Engineer: What surface does the binder cover on our target, the UPF0342 protein SZO_10960 from Streptococcus equi subsp. zooepidemicus?

The target sequence is: MSQDIYDYANKLERAVRALPEYRKALEAREEIKADEAASQLFDEFVAVQEKLQGLMQTGQLPTETEQADIQALSQKIEANDLLKGYFNAQQALSIYVNDIERIVFAPLKDLAK

The starting minibinder, 76 residues long, is: QLFYTMEEMINEAENFVKDLTKRYGIEELPPKILKKLKEIIKEAFKHYPKINQFAKVKLQLALFQEAQKIIKEYLQ

A model of the two together, with the target as the first chain:
Amino acid sequence: MSQDIYDYANKLERAVRALPEYRKALEAREEIKADEAASQLFDEFVAVQEKLQGLMQTGQLPTETEQADIQALSQKIEANDLLKGYFNAQQALSIYVNDIERIVFAPLKDLAK
Amino acid sequence: QLFYTMEEMINEAENFVKDLTKRYGIEELPPKILKKLKEIIKEAFKHYPKINQFAKVKLQLALFQEAQKIIKEYLQ
């Protein structure tokens, strides 16, 4: 009953970890961790991602200076093969995750009808 | 944020328009311009769940820049 739903969730987690797309994304992330410059660039990206998320949640725009900083970071990422490799691998994984989310949230969406 | 719903994405788009109008000192946009801004935001976020995290950041930046362009053209 309620135990079964969590058992299904654990099986889904294992299935996601078994995806070739997940393994490729994990390998790409480990390559970034092993490279000091790539690691620093990845940390800068995470900080930008968190900032934009916060601004979106409050309905705010980044300043022109912040927009210029994000543009400069984007150019650095596009010039870094390790970062590009990670985001390319993550793209394939994101498709699976989006489909899983749609399926899991369908009952909640139905309740809001 | 992997769990955004369509309703949450639309609501954030409306908040974004409110901040944008406030930033340019506009108390109320004409309904036609407001509708246009909401449509570009809604269309951009339609693809949001299926793109990678870097593409999401680029999309958000492009969206901000396009919305600012529309407002600036209206003010001329």

Analyst: It covers a mostly helical surface and a connecting loop, where hydrophobic target residues such as F45, L52, L61 and F87 lie among polar ones such as E78, Q90 and Q91. The structures and binding outcomes we discuss are all predictions, with no measurements behind them.

Engineer: Does the Y24F mutant enhance binding to the target?

Analyst: No, predicted binding is essentially unaltered. The mutation removes a hydroxyl in the binder's first helix, where neither ring makes lasting contact with the target. The starting design remains the parent sequence, the one each new mutant is built on and compared with.

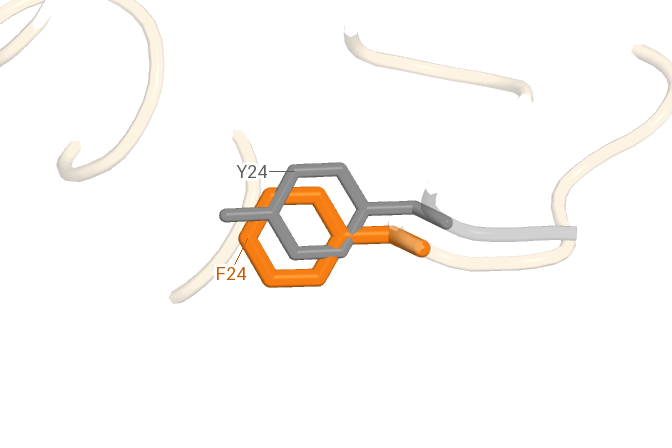
Y24F, with the old side chain gray and the new one orange; target residues, blue in these close-ups, are too distant to appear here. Here and below, any dashes link polar atoms that lie close in one sampled model; the text goes by what most predictions agree on, which may be fewer bonds.

Engineer: How does Q68E alter the way the binder recognises the target?

Analyst: Predicted recognition improves. In the binder's third helix, glutamine hydrogen-bonds to target Q67, whereas glutamate rests against target L61. Binder L20 and R23 also gain contacts around that target loop, though other contacts are lost. Better seating on the loop may explain the gain, and Q68E joins the parent sequence.

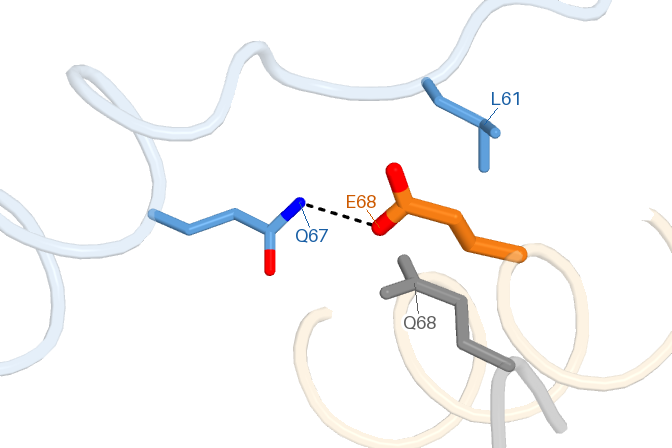
Q68E beside target L61 and Q67.

Engineer: Would Q53P tighten or loosen the grip on the target?

Analyst: Loosen it, the prediction says, so glutamine stays. At the start of the binder's third helix, proline still touches target F45 and F87, but the backbone hydrogen bond to target Q90 disappears. Proline has no backbone amide hydrogen to donate, which probably accounts for the loss.

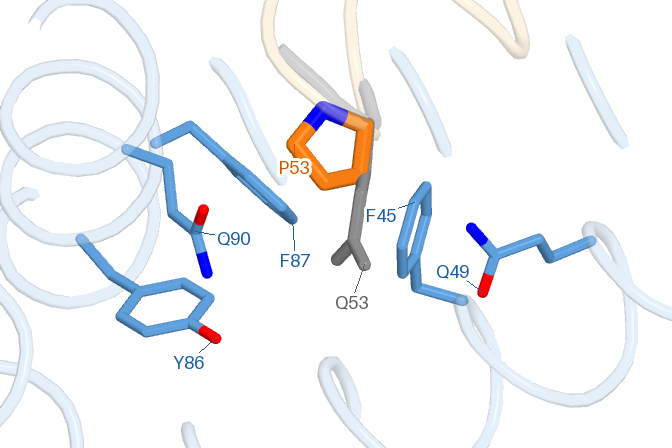
Q53P with target F45, Q49, Y86, F87 and Q90.

Engineer: Does P31D enhance binding?

Analyst: No, computed binding is about the same, and proline is retained. Neither residue at this second-helix position has a stable contact with the target. A salt bridge appears elsewhere, between binder E7 and target K109, without evident benefit.

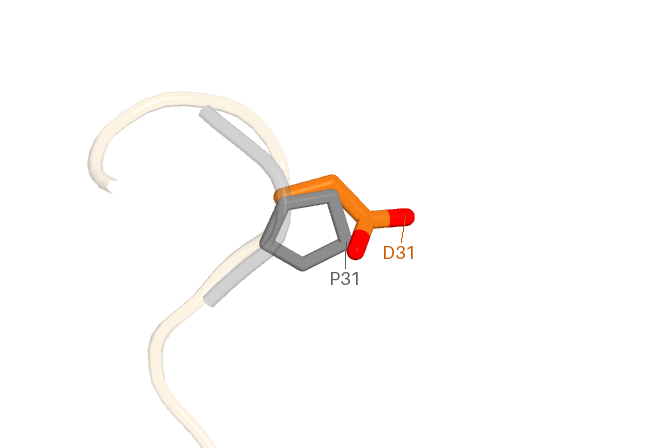
P31D, with no target residue near enough to be drawn.

Engineer: How does N52A alter recognition?

Analyst: Modelled recognition improves greatly. In the loop before the binder's third helix, asparagine touches target F87, Q90 and Q91 and hydrogen-bonds to the F87 backbone. Alanine gives up F87 but keeps the other two, including its backbone bond to Q91. Meanwhile, binder F3 settles against target Q90, L93 and S94. A smaller side chain plausibly lets the loop fit this helix better, outweighing the lost bond. N52A is carried forward.

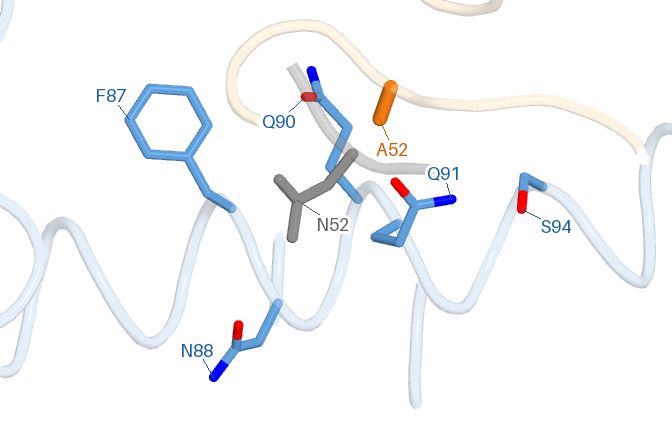
N52A with target F87, N88, Q90, Q91 and S94.

Engineer: Would K50Q tighten or loosen the grip?

Analyst: It is predicted to tighten it slightly. In the same binder loop, lysine lies against target V97 and N98 and forms a salt bridge with E101. Glutamine still touches N98, hydrogen-bonds to N98 and E101, and preserves the backbone bonds to target Q91 and S94. An uncharged side chain that reaches N98 may suit this spot a little better. K50Q enters the parent sequence.

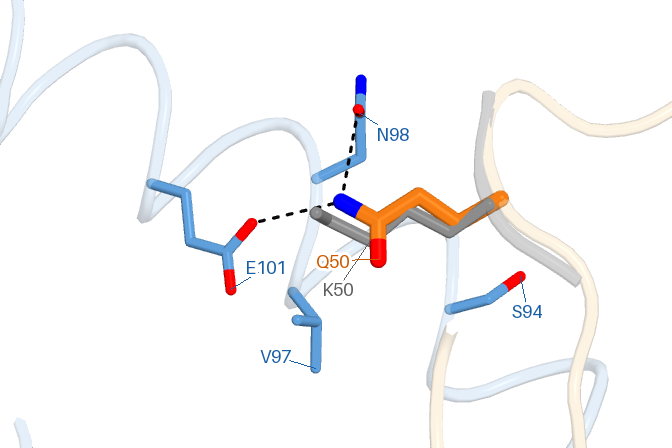
K50Q alongside target S94, V97, N98 and E101.

Engineer: Does the L20V mutant bind more strongly?

Analyst: No, binding is expected to stay level. Leucine in the first helix reaches target G59 and L61, while the shorter valine reaches only G59. That contact with L61 appears dispensable, but the mutation is not adopted.

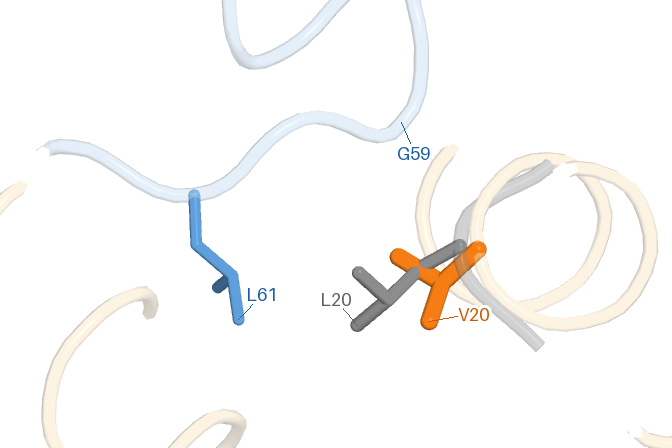
L20V near target G59 and L61.

Engineer: What does A55E do to recognition?

Analyst: Predicted recognition worsens sharply. Alanine in the third helix only grazes target Q91. Glutamate puts a negative charge near target E78, the salt-bridge partner of binder K58. The binder shifts, and its L20 loses hold of the target loop. Charge repulsion is the likely cause, perhaps with added bulk, so alanine stays.

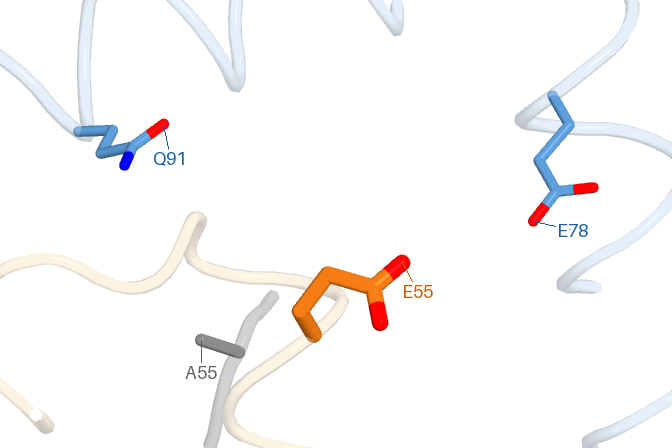
A55E with target E78 and Q91.

Engineer: Would Q50L tighten or loosen the hold?

Analyst: Neither, going by the prediction. Leucine loses the hydrogen bonds to target S94, N98 and E101, but keeps the backbone bond to Q91 and lies against V97 and N98. Nonpolar packing seems able to substitute for those polar contacts. The parent sequence keeps glutamine.

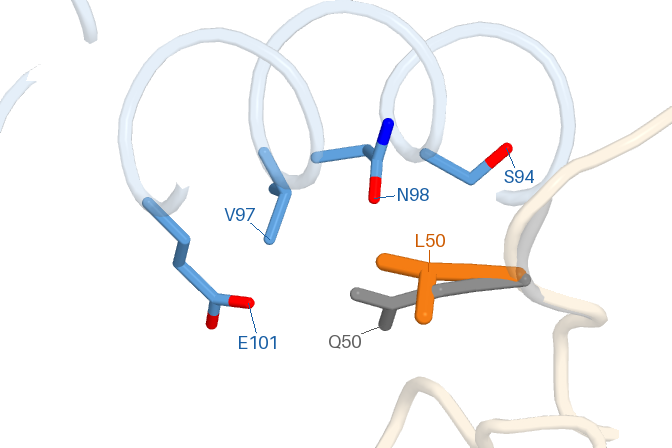
Q50L alongside target S94, V97, N98 and E101.

Engineer: Does F3S enhance binding?

Analyst: No, it reduces predicted binding and is set aside. Near the binder's N-terminus, phenylalanine covers target Q90, L93, S94 and V97, whereas serine merely brushes the last two. A small polar side chain probably cannot replace the ring's cover of this partly hydrophobic patch.

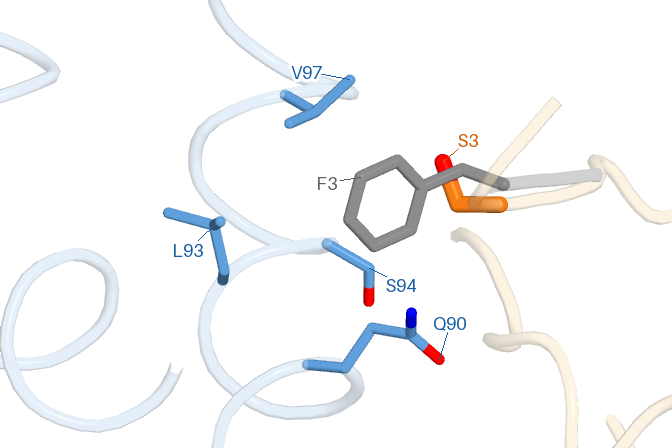
F3S with target Q90, L93, S94 and V97.

Engineer: How does I51N change the way the target is recognised?

Analyst: Recognition is computed to be far worse. Isoleucine in the binder loop hardly meets target Q91, while asparagine adds hydrogen bonds to it and to the backbone of target F87. Yet the neighbours rearrange: binder P49 and Q50 lose their packing against target N98, and Q50 loses its backbone bond to target S94. I infer that a bulky, largely hydrophobic residue supports the loop's shape. Isoleucine stays.

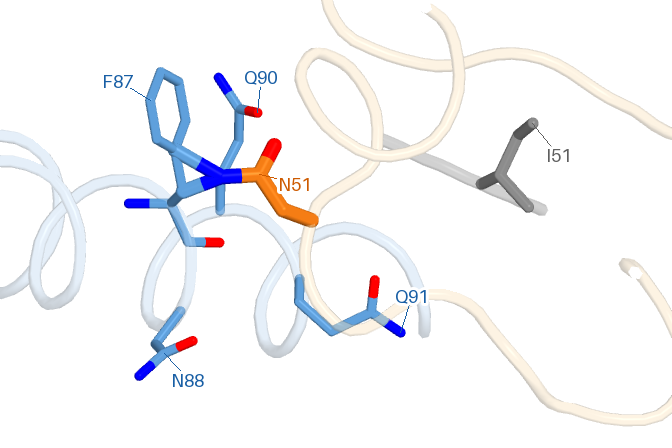
I51N, with the old binder overlaid on the new pose, beside target F87, N88, Q90 and Q91.

Engineer: Would E12V tighten or loosen the grip?

Analyst: Likely neither, as modelled. Both glutamate and valine lean on target M56 from the first helix, suggesting that this contact does not need the charge. The parent sequence is unchanged.

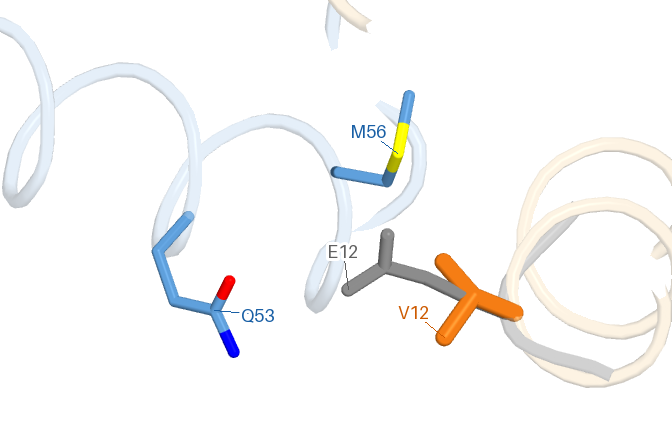
E12V near target Q53 and M56.

Engineer: Does the Q60H mutant improve binding?

Analyst: No, predicted binding is much the same. Glutamine in the third helix touches target L52 and M56 and hydrogen-bonds to target Q53. Histidine touches all three without that bond, so covering the patch may be sufficient. Glutamine remains.

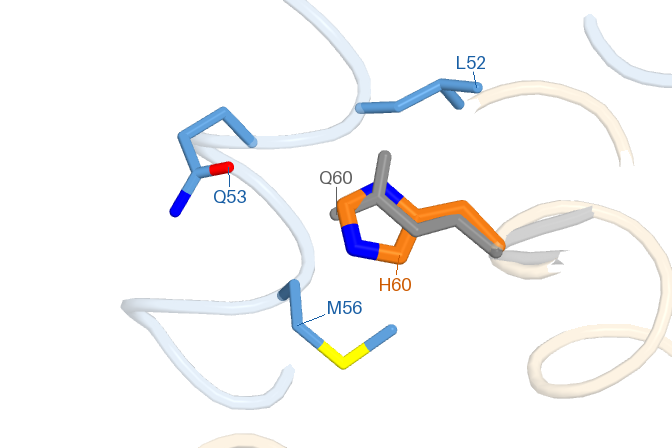
Q60H with target L52, Q53 and M56.

Engineer: How does Q65M affect recognition?

Analyst: Computed recognition is unchanged. Either side chain at this third-helix position only skims target Q67 and Q71, so the more hydrophobic methionine presumably finds little to bury itself against. It is not carried forward.

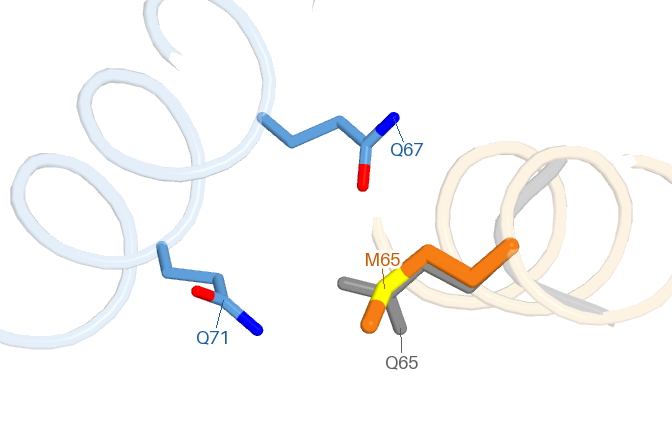
Q65M near target Q67 and Q71.

Engineer: Would L63M make the grip tighter or looser?

Analyst: Neither is expected. Leucine in the third helix scarcely reaches target M56, and the longer methionine makes fuller contact. That addition seems too small to matter, and leucine stays.

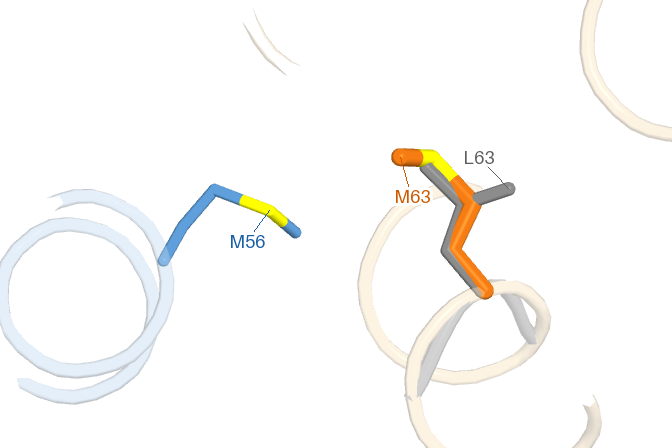
L63M beside target M56.

Engineer: Does Y48P strengthen binding?

Analyst: No, modelled binding holds steady. Tyrosine in the binder loop rests on target Q91 and I95, while proline makes only glancing contact with Q91 and S94. The contacts do not explain why the lost packing costs so little. Tyrosine is retained.

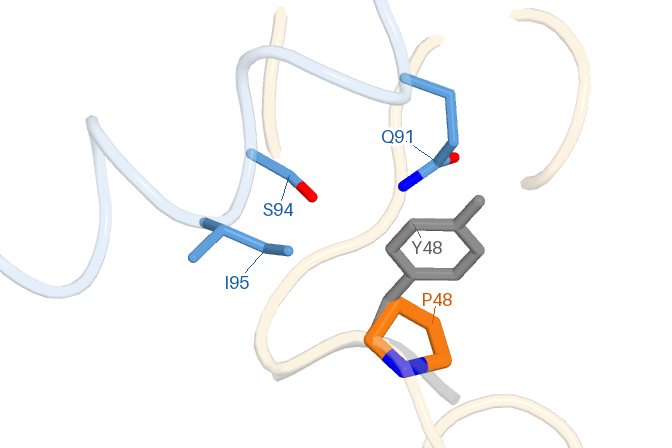
Y48P with target Q91, S94 and I95.

Engineer: How does I51Y alter recognition?

Analyst: Recognition is predicted to be unchanged, so the parent sequence stands. Tyrosine, like isoleucine, only grazes target Q91. Its tolerance where asparagine fares badly fits the idea that this position needs hydrophobic bulk to shape the binder's own loop.

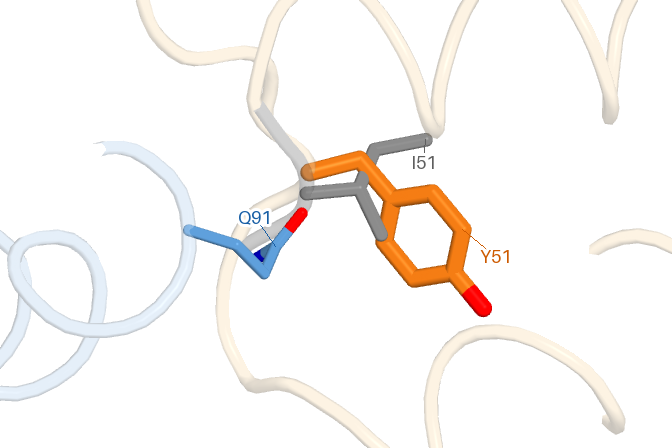
I51Y beside target Q91.

Engineer: Would Q53L tighten or loosen the hold on the target?

Analyst: Probably neither, by the prediction. Leucine loses the side-chain hydrogen bond to target Q90 but keeps the backbone one, and sits against target F45, Q49 and Q90. Taken with the proline mutant, this suggests that the backbone bond is the more important. Glutamine stays.

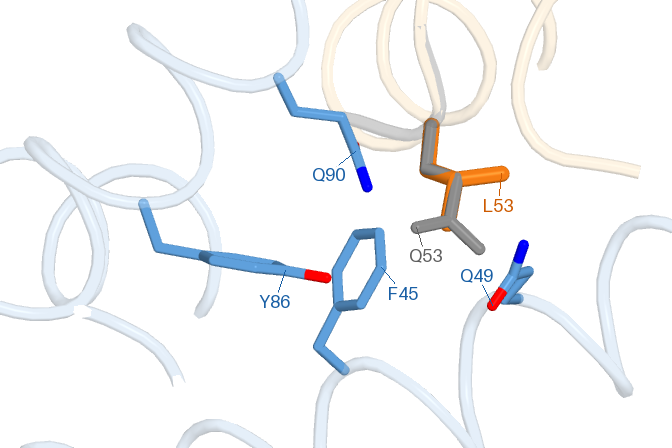
Q53L with target F45, Q49, Y86 and Q90.

Engineer: Does the Q50V mutant enhance binding?

Analyst: No, it reduces computed binding and is not kept. Valine retains the backbone bond to target Q91 and touches S94, but loses the hydrogen bonds to S94, N98 and E101. Leucine loses those too without penalty, yet still touches V97 and N98. The short, branched valine probably lacks the reach to compensate.

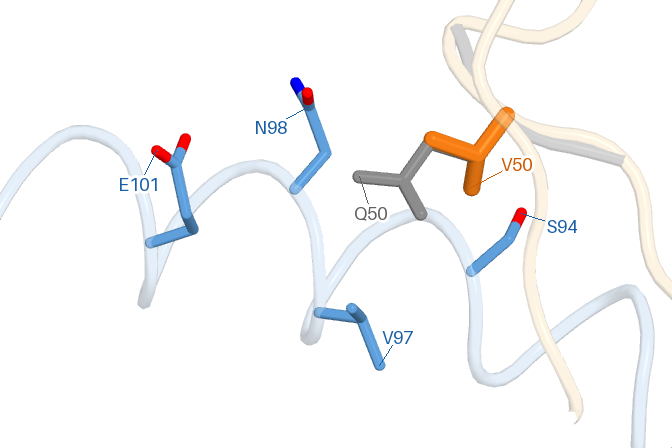
Q50V alongside target S94, V97, N98 and E101.

Engineer: Which design ranks best overall?

Analyst: The one carrying K50Q/N52A/Q68E, which is predicted to bind far better than the starting design, with a confidently modelled interface. N52A is the largest step, Q68E a clear one and K50Q a slight one.

Its sequence is: QLFYTMEEMINEAENFVKDLTKRYGIEELPPKILKKLKEIIKEAFKHYPQIAQFAKVKLQLALFQEAEKIIKEYLQ

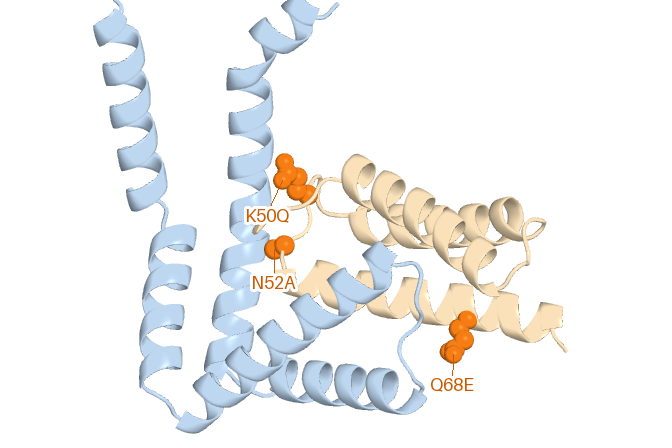
The whole final complex, with the target pale blue, the binder pale orange and the K50Q/N52A/Q68E side chains as orange spheres.

Engineer: So what does this target want from a binder?

Analyst: The predictions favor a hydrophobic face on the binder's third helix. Binder F54 sits among target F45, I77 and F87, binder V57 meets target F45 and L52, binder L61 meets target I70, and binder F64 covers target L55, M56 and L61. Binder K58 pairs with target E78. None of these binder positions is varied here, so their importance is inferred from contacts alone.

The mutants point to glutamate at binder position 68, beside the target loop, and a large hydrophobic side chain such as phenylalanine at 3. Along the target helix bearing Q90 and Q91, the predictions favor a small alanine at binder position 52, hydrophobic bulk at 51, and an uncharged residue at 50 long enough to reach target N98. Position 53 accepts glutamine or leucine, both of which keep the backbone bond to target Q90.

They disfavor serine at 3, valine at 50 and proline at 53, and most strongly asparagine at 51 and a negatively charged glutamate at 55, next to target E78.